Student: The target is a CRISPR-associated protein from the Bacteroidota/Chlorobiota group.

Target sequence: MLLNLSNHPSSSWPEKQIQEANRLFGDIRDMPFPHIDPEASEEDIQRLSEVYKEDILAMRPQAVHIMGELTFCFQLVFKLRQVGIPCLASTTHRTTEDLPNGTKISKFEFVRFRKYDL

Starting binder: SNVTRRELLEAFAEEMIRAARAEGRNPEAIRELERVLNAGQLSLDRLQAFMHALYGPPDGGEPDEDEQQEIEDNFFAILLRAMRRSQ

A model of the two together, with the target as the first chain:
Amino acid sequence: MLLNLSNHPSSSWPEKQIQEANRLFGDIRDMPFPHIDPEASEEDIQRLSEVYKEDILAMRPQAVHIMGELTFCFQLVFKLRQVGIPCLASTTHRTTEDLPNGTKISKFEFVRFRKYDL
Amino acid sequence: SNVTRRELLEAFAEEMIRAARAEGRNPEAIRELERVLNAGQLSLDRLQAFMHALYGPPDGGEPDEDEQQEIEDNFFAILLRAMRRSQ
């Protein structure tokens, strides 16, 4: 089972991404990403990430896909690695499109999952 | 992993500097990041602020959905490299 800790529920993923997750991990379970108070201290984030690490350990996932608020993600990835739970990021191809007014936009297509355990 | 949290934080900052420099990102932001790193004043909040300064909208405003995706993709790419270096 892949645990998806993000603001993008697996039902909203591109078909390729769902198929790859099912192929590697059998099924996907969504865990809501916590609201991170903009005024939270680094110590508050450390405590919250500890709570999430313990909850994740109890679920016994094969891997955790993590996307969201950067300071919480940093802390949680560090903690999960220490207890041997694999973490994943999604990799994408970026394409840049120039609009007529000189504005650039980026488009992102899912490529693969990549483990943080290297 | 035998890495401490501080060691990973510093490895992340070093990787961010290398990536931003190679991509020609804002040199004033890069110099300030180097100063903060060398002064031992690095924190996660400051790293997040530097990610927004280097990869976010040029005016420092609220990123739109595409800009937020770019910030997140670069953050996780840099984190992956920092974790490899700190093994």

Tutor: All structures and binding effects here are model predictions, not experimental findings.

Student: In the first round, is predicted binding diminished in the binder's Phe76Tyr variant?

Tutor: Yes, diminished. Phe76, on binder helix 4, rests against target Met67, Cys73 and Tyr116. Tyrosine trades Cys73 for target Ala89 and hydrogen-bonds to the target backbone at Ile66 and Gly68. Those bonds may not repay the cost of burying a hydroxyl.

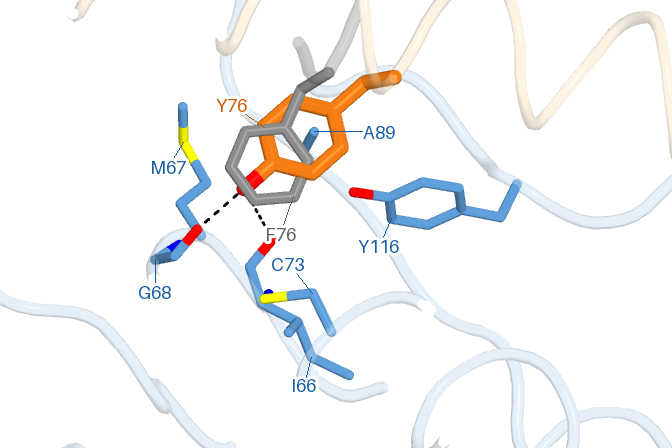
Phe76Tyr, with the old side chain gray, the new one orange, and target residues including Ile66, Met67, Gly68 and Tyr116 blue. Throughout, dashed lines are the polar contacts of just the one model drawn; the text goes by what most predictions agree on, which may be fewer bonds.

Student: Does Met51Ser raise, lower or preserve predicted binding?

Tutor: It lowers it sharply. Met51, on binder helix 3, lies against target Leu70, and the serine variant has no reliable docked arrangement. A small polar group may suit that greasy spot poorly in this design.

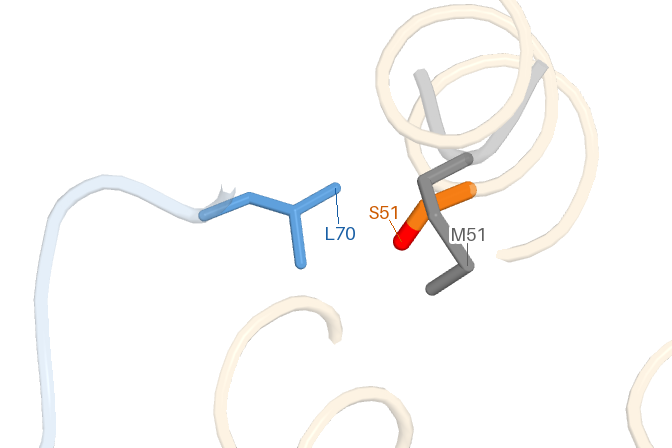
Met51Ser beside target Leu70.

Student: Does Thr4Tyr hurt modelled binding?

Tutor: Yes, badly. Thr4, in a binder loop, only grazes target Phe78. With tyrosine the binder cannot be placed with confidence, perhaps because this position tolerates little bulk.

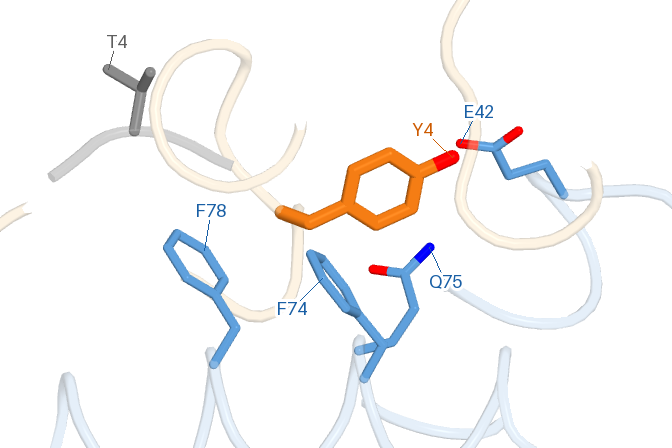
Thr4Tyr laid onto the earlier design's pose, near target Phe74, Gln75 and Phe78.

Student: Is predicted binding diminished with Phe76Leu?

Tutor: Yes, greatly. The ring that meets target Met67, Cys73 and Tyr116 gives way to a branched side chain, and no dependable complex emerges. Being hydrophobic is apparently not enough here.

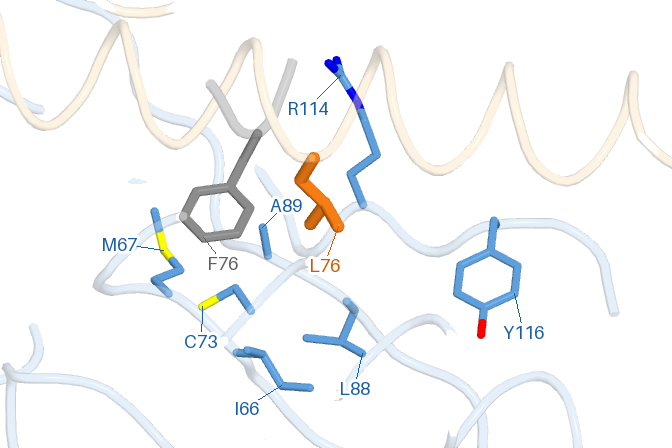
Phe76Leu among target Met67, Cys73, Ala89 and Tyr116.

Student: Is Arg5Asp expected to raise, lower or preserve binding?

Tutor: To lower it severely. Arg5, on binder helix 1, hydrogen-bonds to target Gln75 and lies along it and Phe78. Aspartate leaves the docking uncertain. It probably lacks the reach and nonpolar length to cover that surface.

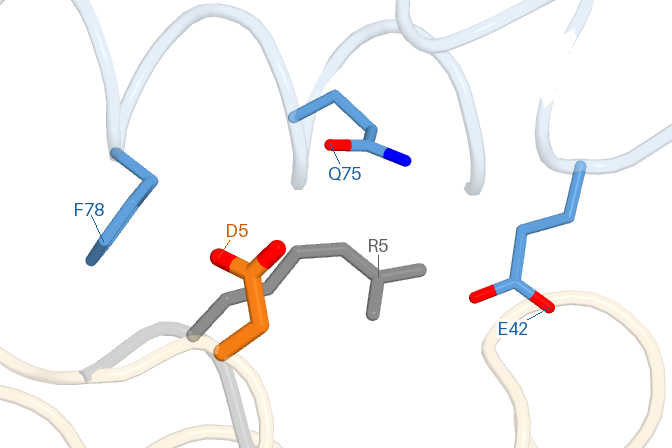
Arg5Asp laid onto the earlier design's pose, with target Glu42, Gln75 and Phe78.

Student: Does Glu72Thr hurt predicted binding?

Tutor: No, it is essentially unchanged. Glu72, on binder helix 4, skims target Met67, Gly68 and Leu70. Threonine settles against Met67, and binder Asp66 gains a hydrogen bond to target Ser106, without net benefit. The start remains the running best.

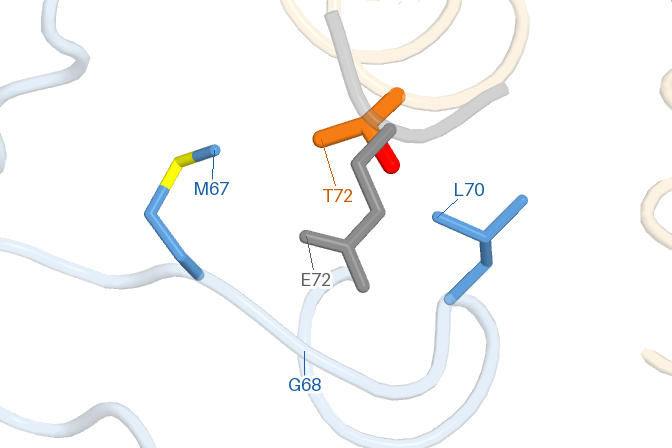
Glu72Thr near target Met67, Gly68 and Leu70.

Student: Is modelled binding diminished in the Asp66Leu variant?

Tutor: No, it stays about level. Asp66, on binder helix 4, brushes target Ile105, Ser106 and Phe108. Leucine engages Phe108 more fully, and binder Glu72 meets target Gly68, but these contacts seem to add little, so the edit is left behind.

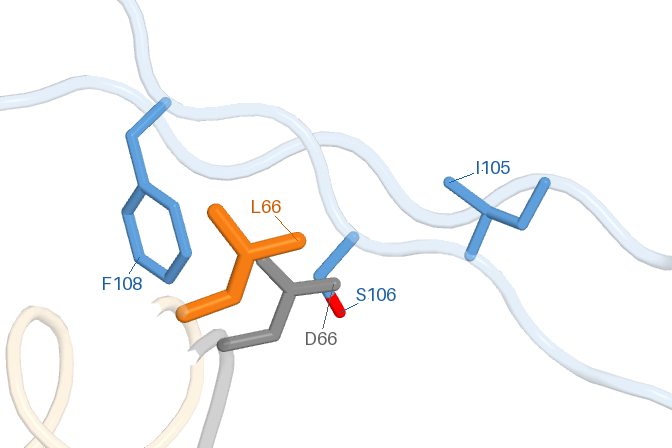
Asp66Leu near target Ile105, Ser106 and Phe108.

Student: Does Leu9Tyr/Glu72Ile raise, lower or preserve predicted binding?

Tutor: It lowers it steeply. Leu9, on binder helix 1, contacts target Phe74, while binder Glu72 makes only glancing contacts. The pair yields no trustworthy complex. Tyrosine might crowd Phe74, but neither edit can be blamed alone.

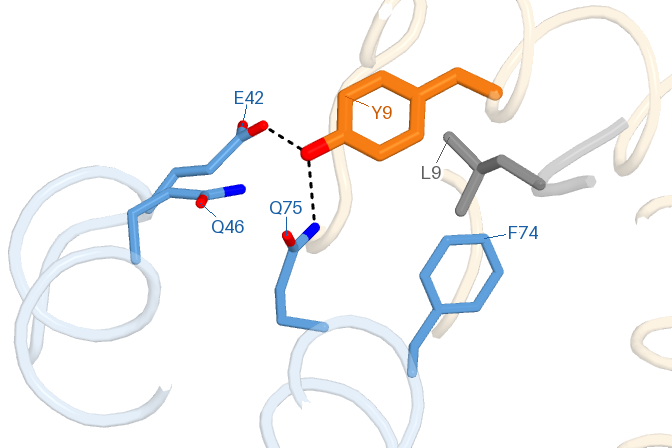
Leu9Tyr with target Glu42, Gln46, Phe74 and Gln75.

Student: Does Leu44Ile hurt computed binding?

Tutor: No, it is much the same. At this site on binder helix 3, both isomers touch target Glu42, Thr71, Phe74 and Gln75, suggesting that either branching pattern fits. The running best keeps leucine.

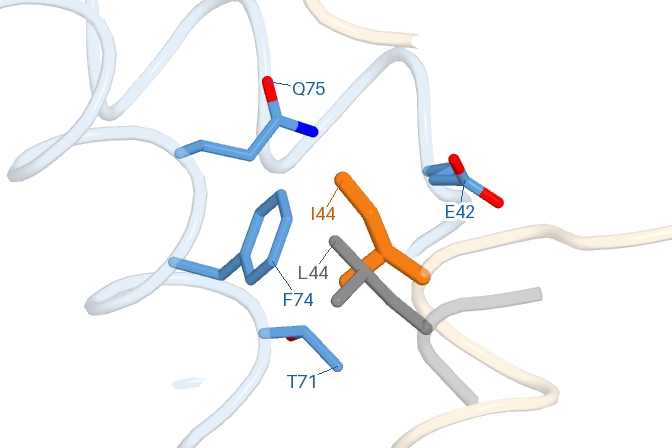
Leu44Ile with target Glu42, Thr71, Phe74 and Gln75.

Student: Is predicted binding diminished with Thr4Leu?

Tutor: Yes, diminished. Leucine makes fuller contact with target Phe78 than threonine does, so the contacts don't explain the loss. Together with tyrosine, it suggests that this binder loop prefers something small or polar, perhaps to help start helix 1.

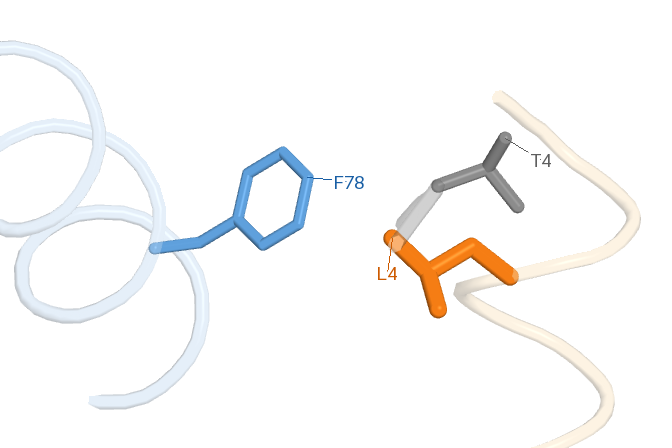
Thr4Leu beside target Phe78.

Student: Does Arg5Met raise, lower or preserve modelled binding?

Tutor: It raises it, and this variant becomes the running best. Methionine gives up the hydrogen bond to target Gln75 but still lies against Gln75 and Phe78, and adds target Phe74. Binder Met51 loses touch with target Leu70. A long, flexible, uncharged side chain plausibly suits the aromatic patch better than arginine or aspartate.

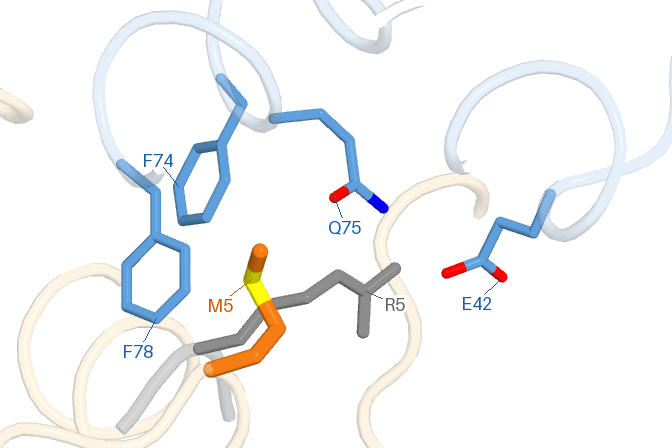
Arg5Met with target Glu42, Phe74, Gln75 and Phe78.

Student: Does adding Leu80Ile hurt predicted binding?

Tutor: No, it helps, and it joins Arg5Met in the running best. On binder helix 4, both side chains meet target Arg114 and Tyr116. The gains lie elsewhere: binder Gln48 hydrogen-bonds to target Glu69, binder Arg84 does so to the backbone of target Lys115, and binder Phe76 contacts target Tyr116. Isoleucine's shape may subtly reseat the helix.

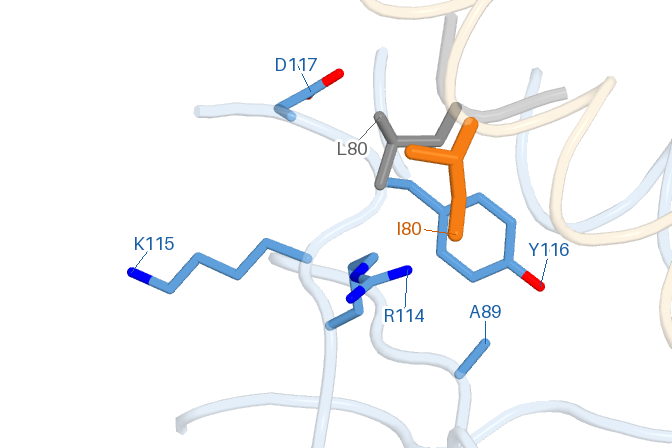
Leu80Ile with target Arg114, Lys115 and Tyr116.

Student: Is computed binding diminished in the Gln48Asp variant?

Tutor: No, it is about the same, and the edit is not kept. Gln48, on binder helix 3, hydrogen-bonds to target Glu69, whereas aspartate puts a like charge there. Both touch target Thr71. Binder Met51 replaces binder Phe76 against target Leu70, and binder Ser86 loses a hydrogen bond to target Arg81. The contacts don't explain why this costs so little.

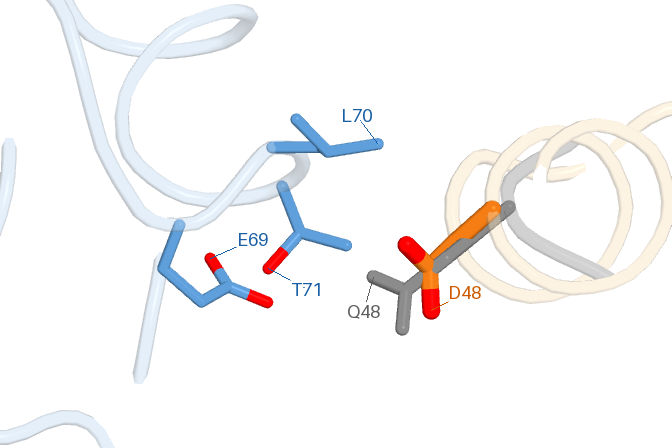
Gln48Asp with target Glu69, Leu70 and Thr71.

Student: Does Gln87Ser raise, lower or preserve predicted binding?

Tutor: It preserves it. Either residue at the binder's tail scarcely reaches target Arg81, so probably little is at stake. Binder Phe76 slips off target Leu70, and the running best stays as it is.

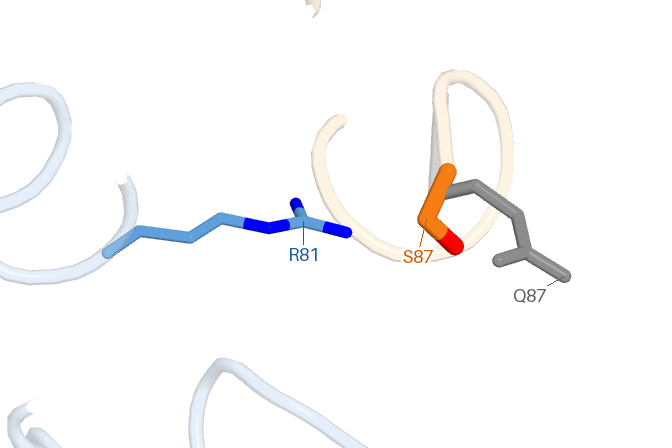
Gln87Ser near target Arg81.

Student: Does Leu9Gln/Phe76Ala hurt modelled binding?

Tutor: No, it helps greatly, and both edits enter the running best. Binder Gln9 touches target Phe74, as leucine does. Binder Ala76 keeps target Met67 and Tyr116 but gives up Leu70 and Cys73. Binder Gln48 and Met51 now reach target Leu70, and binder Asp66 reaches target Phe108. Hydrogen bonds are lost from binder Met83 and Ser86 to target Arg81, and from binder Arg84 to target Lys115.

Alanine may let the helices settle in a way that leucine and tyrosine do not, although those appear in an earlier background. Neither edit is tried alone, so the credit belongs to the pair.

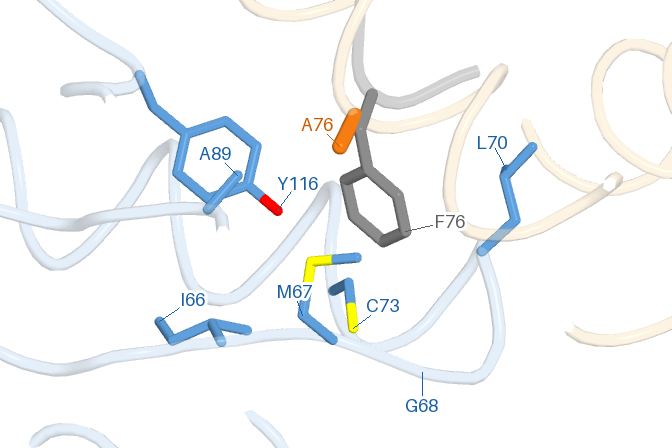
Phe76Ala among target Met67, Leu70, Cys73 and Tyr116.

Student: Is predicted binding diminished with Met51Gly?

Tutor: No, it is roughly unchanged, and methionine stays. Glycine loses target Leu70, but binder Phe12 picks it up, and binder Gln48 leans on target Glu69. Binder Phe75 loses target Cys73 and Phe74, and binder Ala76 loses target Met67. Phe12 may be compensating. Given serine's earlier result, the need for methionine may depend on the surrounding design.

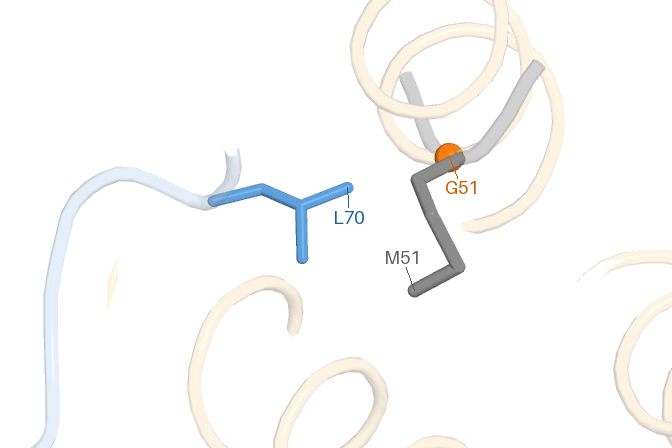
Met51Gly beside target Leu70.

Student: Does Met5Leu/Met83Trp raise, lower or preserve predicted binding?

Tutor: It lowers it, so neither edit is kept. Binder Leu5 holds target Phe74 and Phe78 but loses Gln75. On binder helix 4, Trp83 keeps target Val77, Arg81 and Asp117 while trading Tyr116 for Phe78, and binder Leu79 loses Val77. Leucine's shorter reach, tryptophan's bulk or both could be responsible.

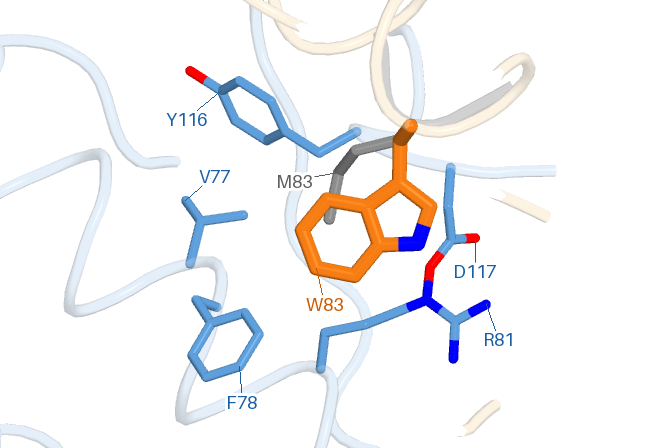
Met83Trp with target Val77, Phe78, Arg81, Tyr116 and Asp117.

Student: Which design is best overall?

Tutor: The one carrying Arg5Met/Leu9Gln/Phe76Ala/Leu80Ile. It is predicted to bind far better than the start, with a confidently modelled interface.

Its sequence: SNVTMRELQEAFAEEMIRAARAEGRNPEAIRELERVLNAGQLSLDRLQAFMHALYGPPDGGEPDEDEQQEIEDNFAAILIRAMRRSQ

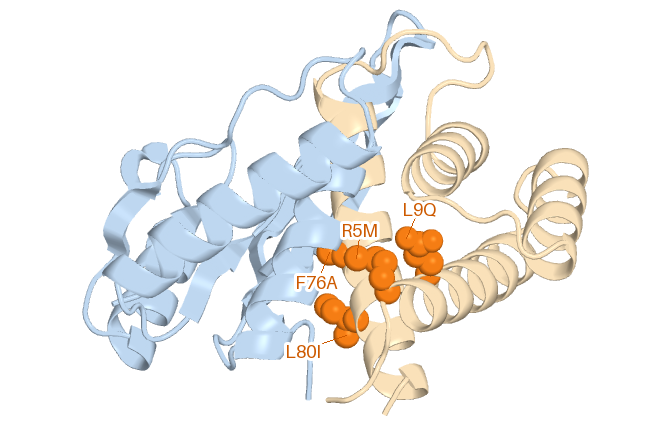
The whole final complex, with the target pale blue, the binder pale orange and the side chains that differ from the start as orange spheres.

Student: What does this target want from a binder?

Tutor: The predictions favor largely nonpolar cover for the patch around target Phe74 and Phe78, supplied by binder Met5, Leu8, Phe12, Leu44 and Phe75. Position 5 does best with long, flexible methionine, while position 44 accepts leucine or isoleucine. Around target Tyr116, they favor binder Leu79, Ile80 and Met83, along with a small alanine at 76 when it is paired with glutamine at 9.

Polar links accompany this core, from binder Gln48, Glu70 and Asp73 to target Glu69, Arg94 and Thr92 respectively. The first seems dispensable, and the others are untested. Binder positions 66, 72 and 87 are indifferent to the single edits tried.

The predictions disfavor bulky residues at binder position 4, aspartate at 5, tyrosine or leucine at 76 and serine at 51, at least in the starting design, as well as the pairs Leu9Tyr/Glu72Ile and Met5Leu/Met83Trp. Overall, they appear to favor side chains that let the helices fit the target together over those that merely add a contact or a hydrogen bond.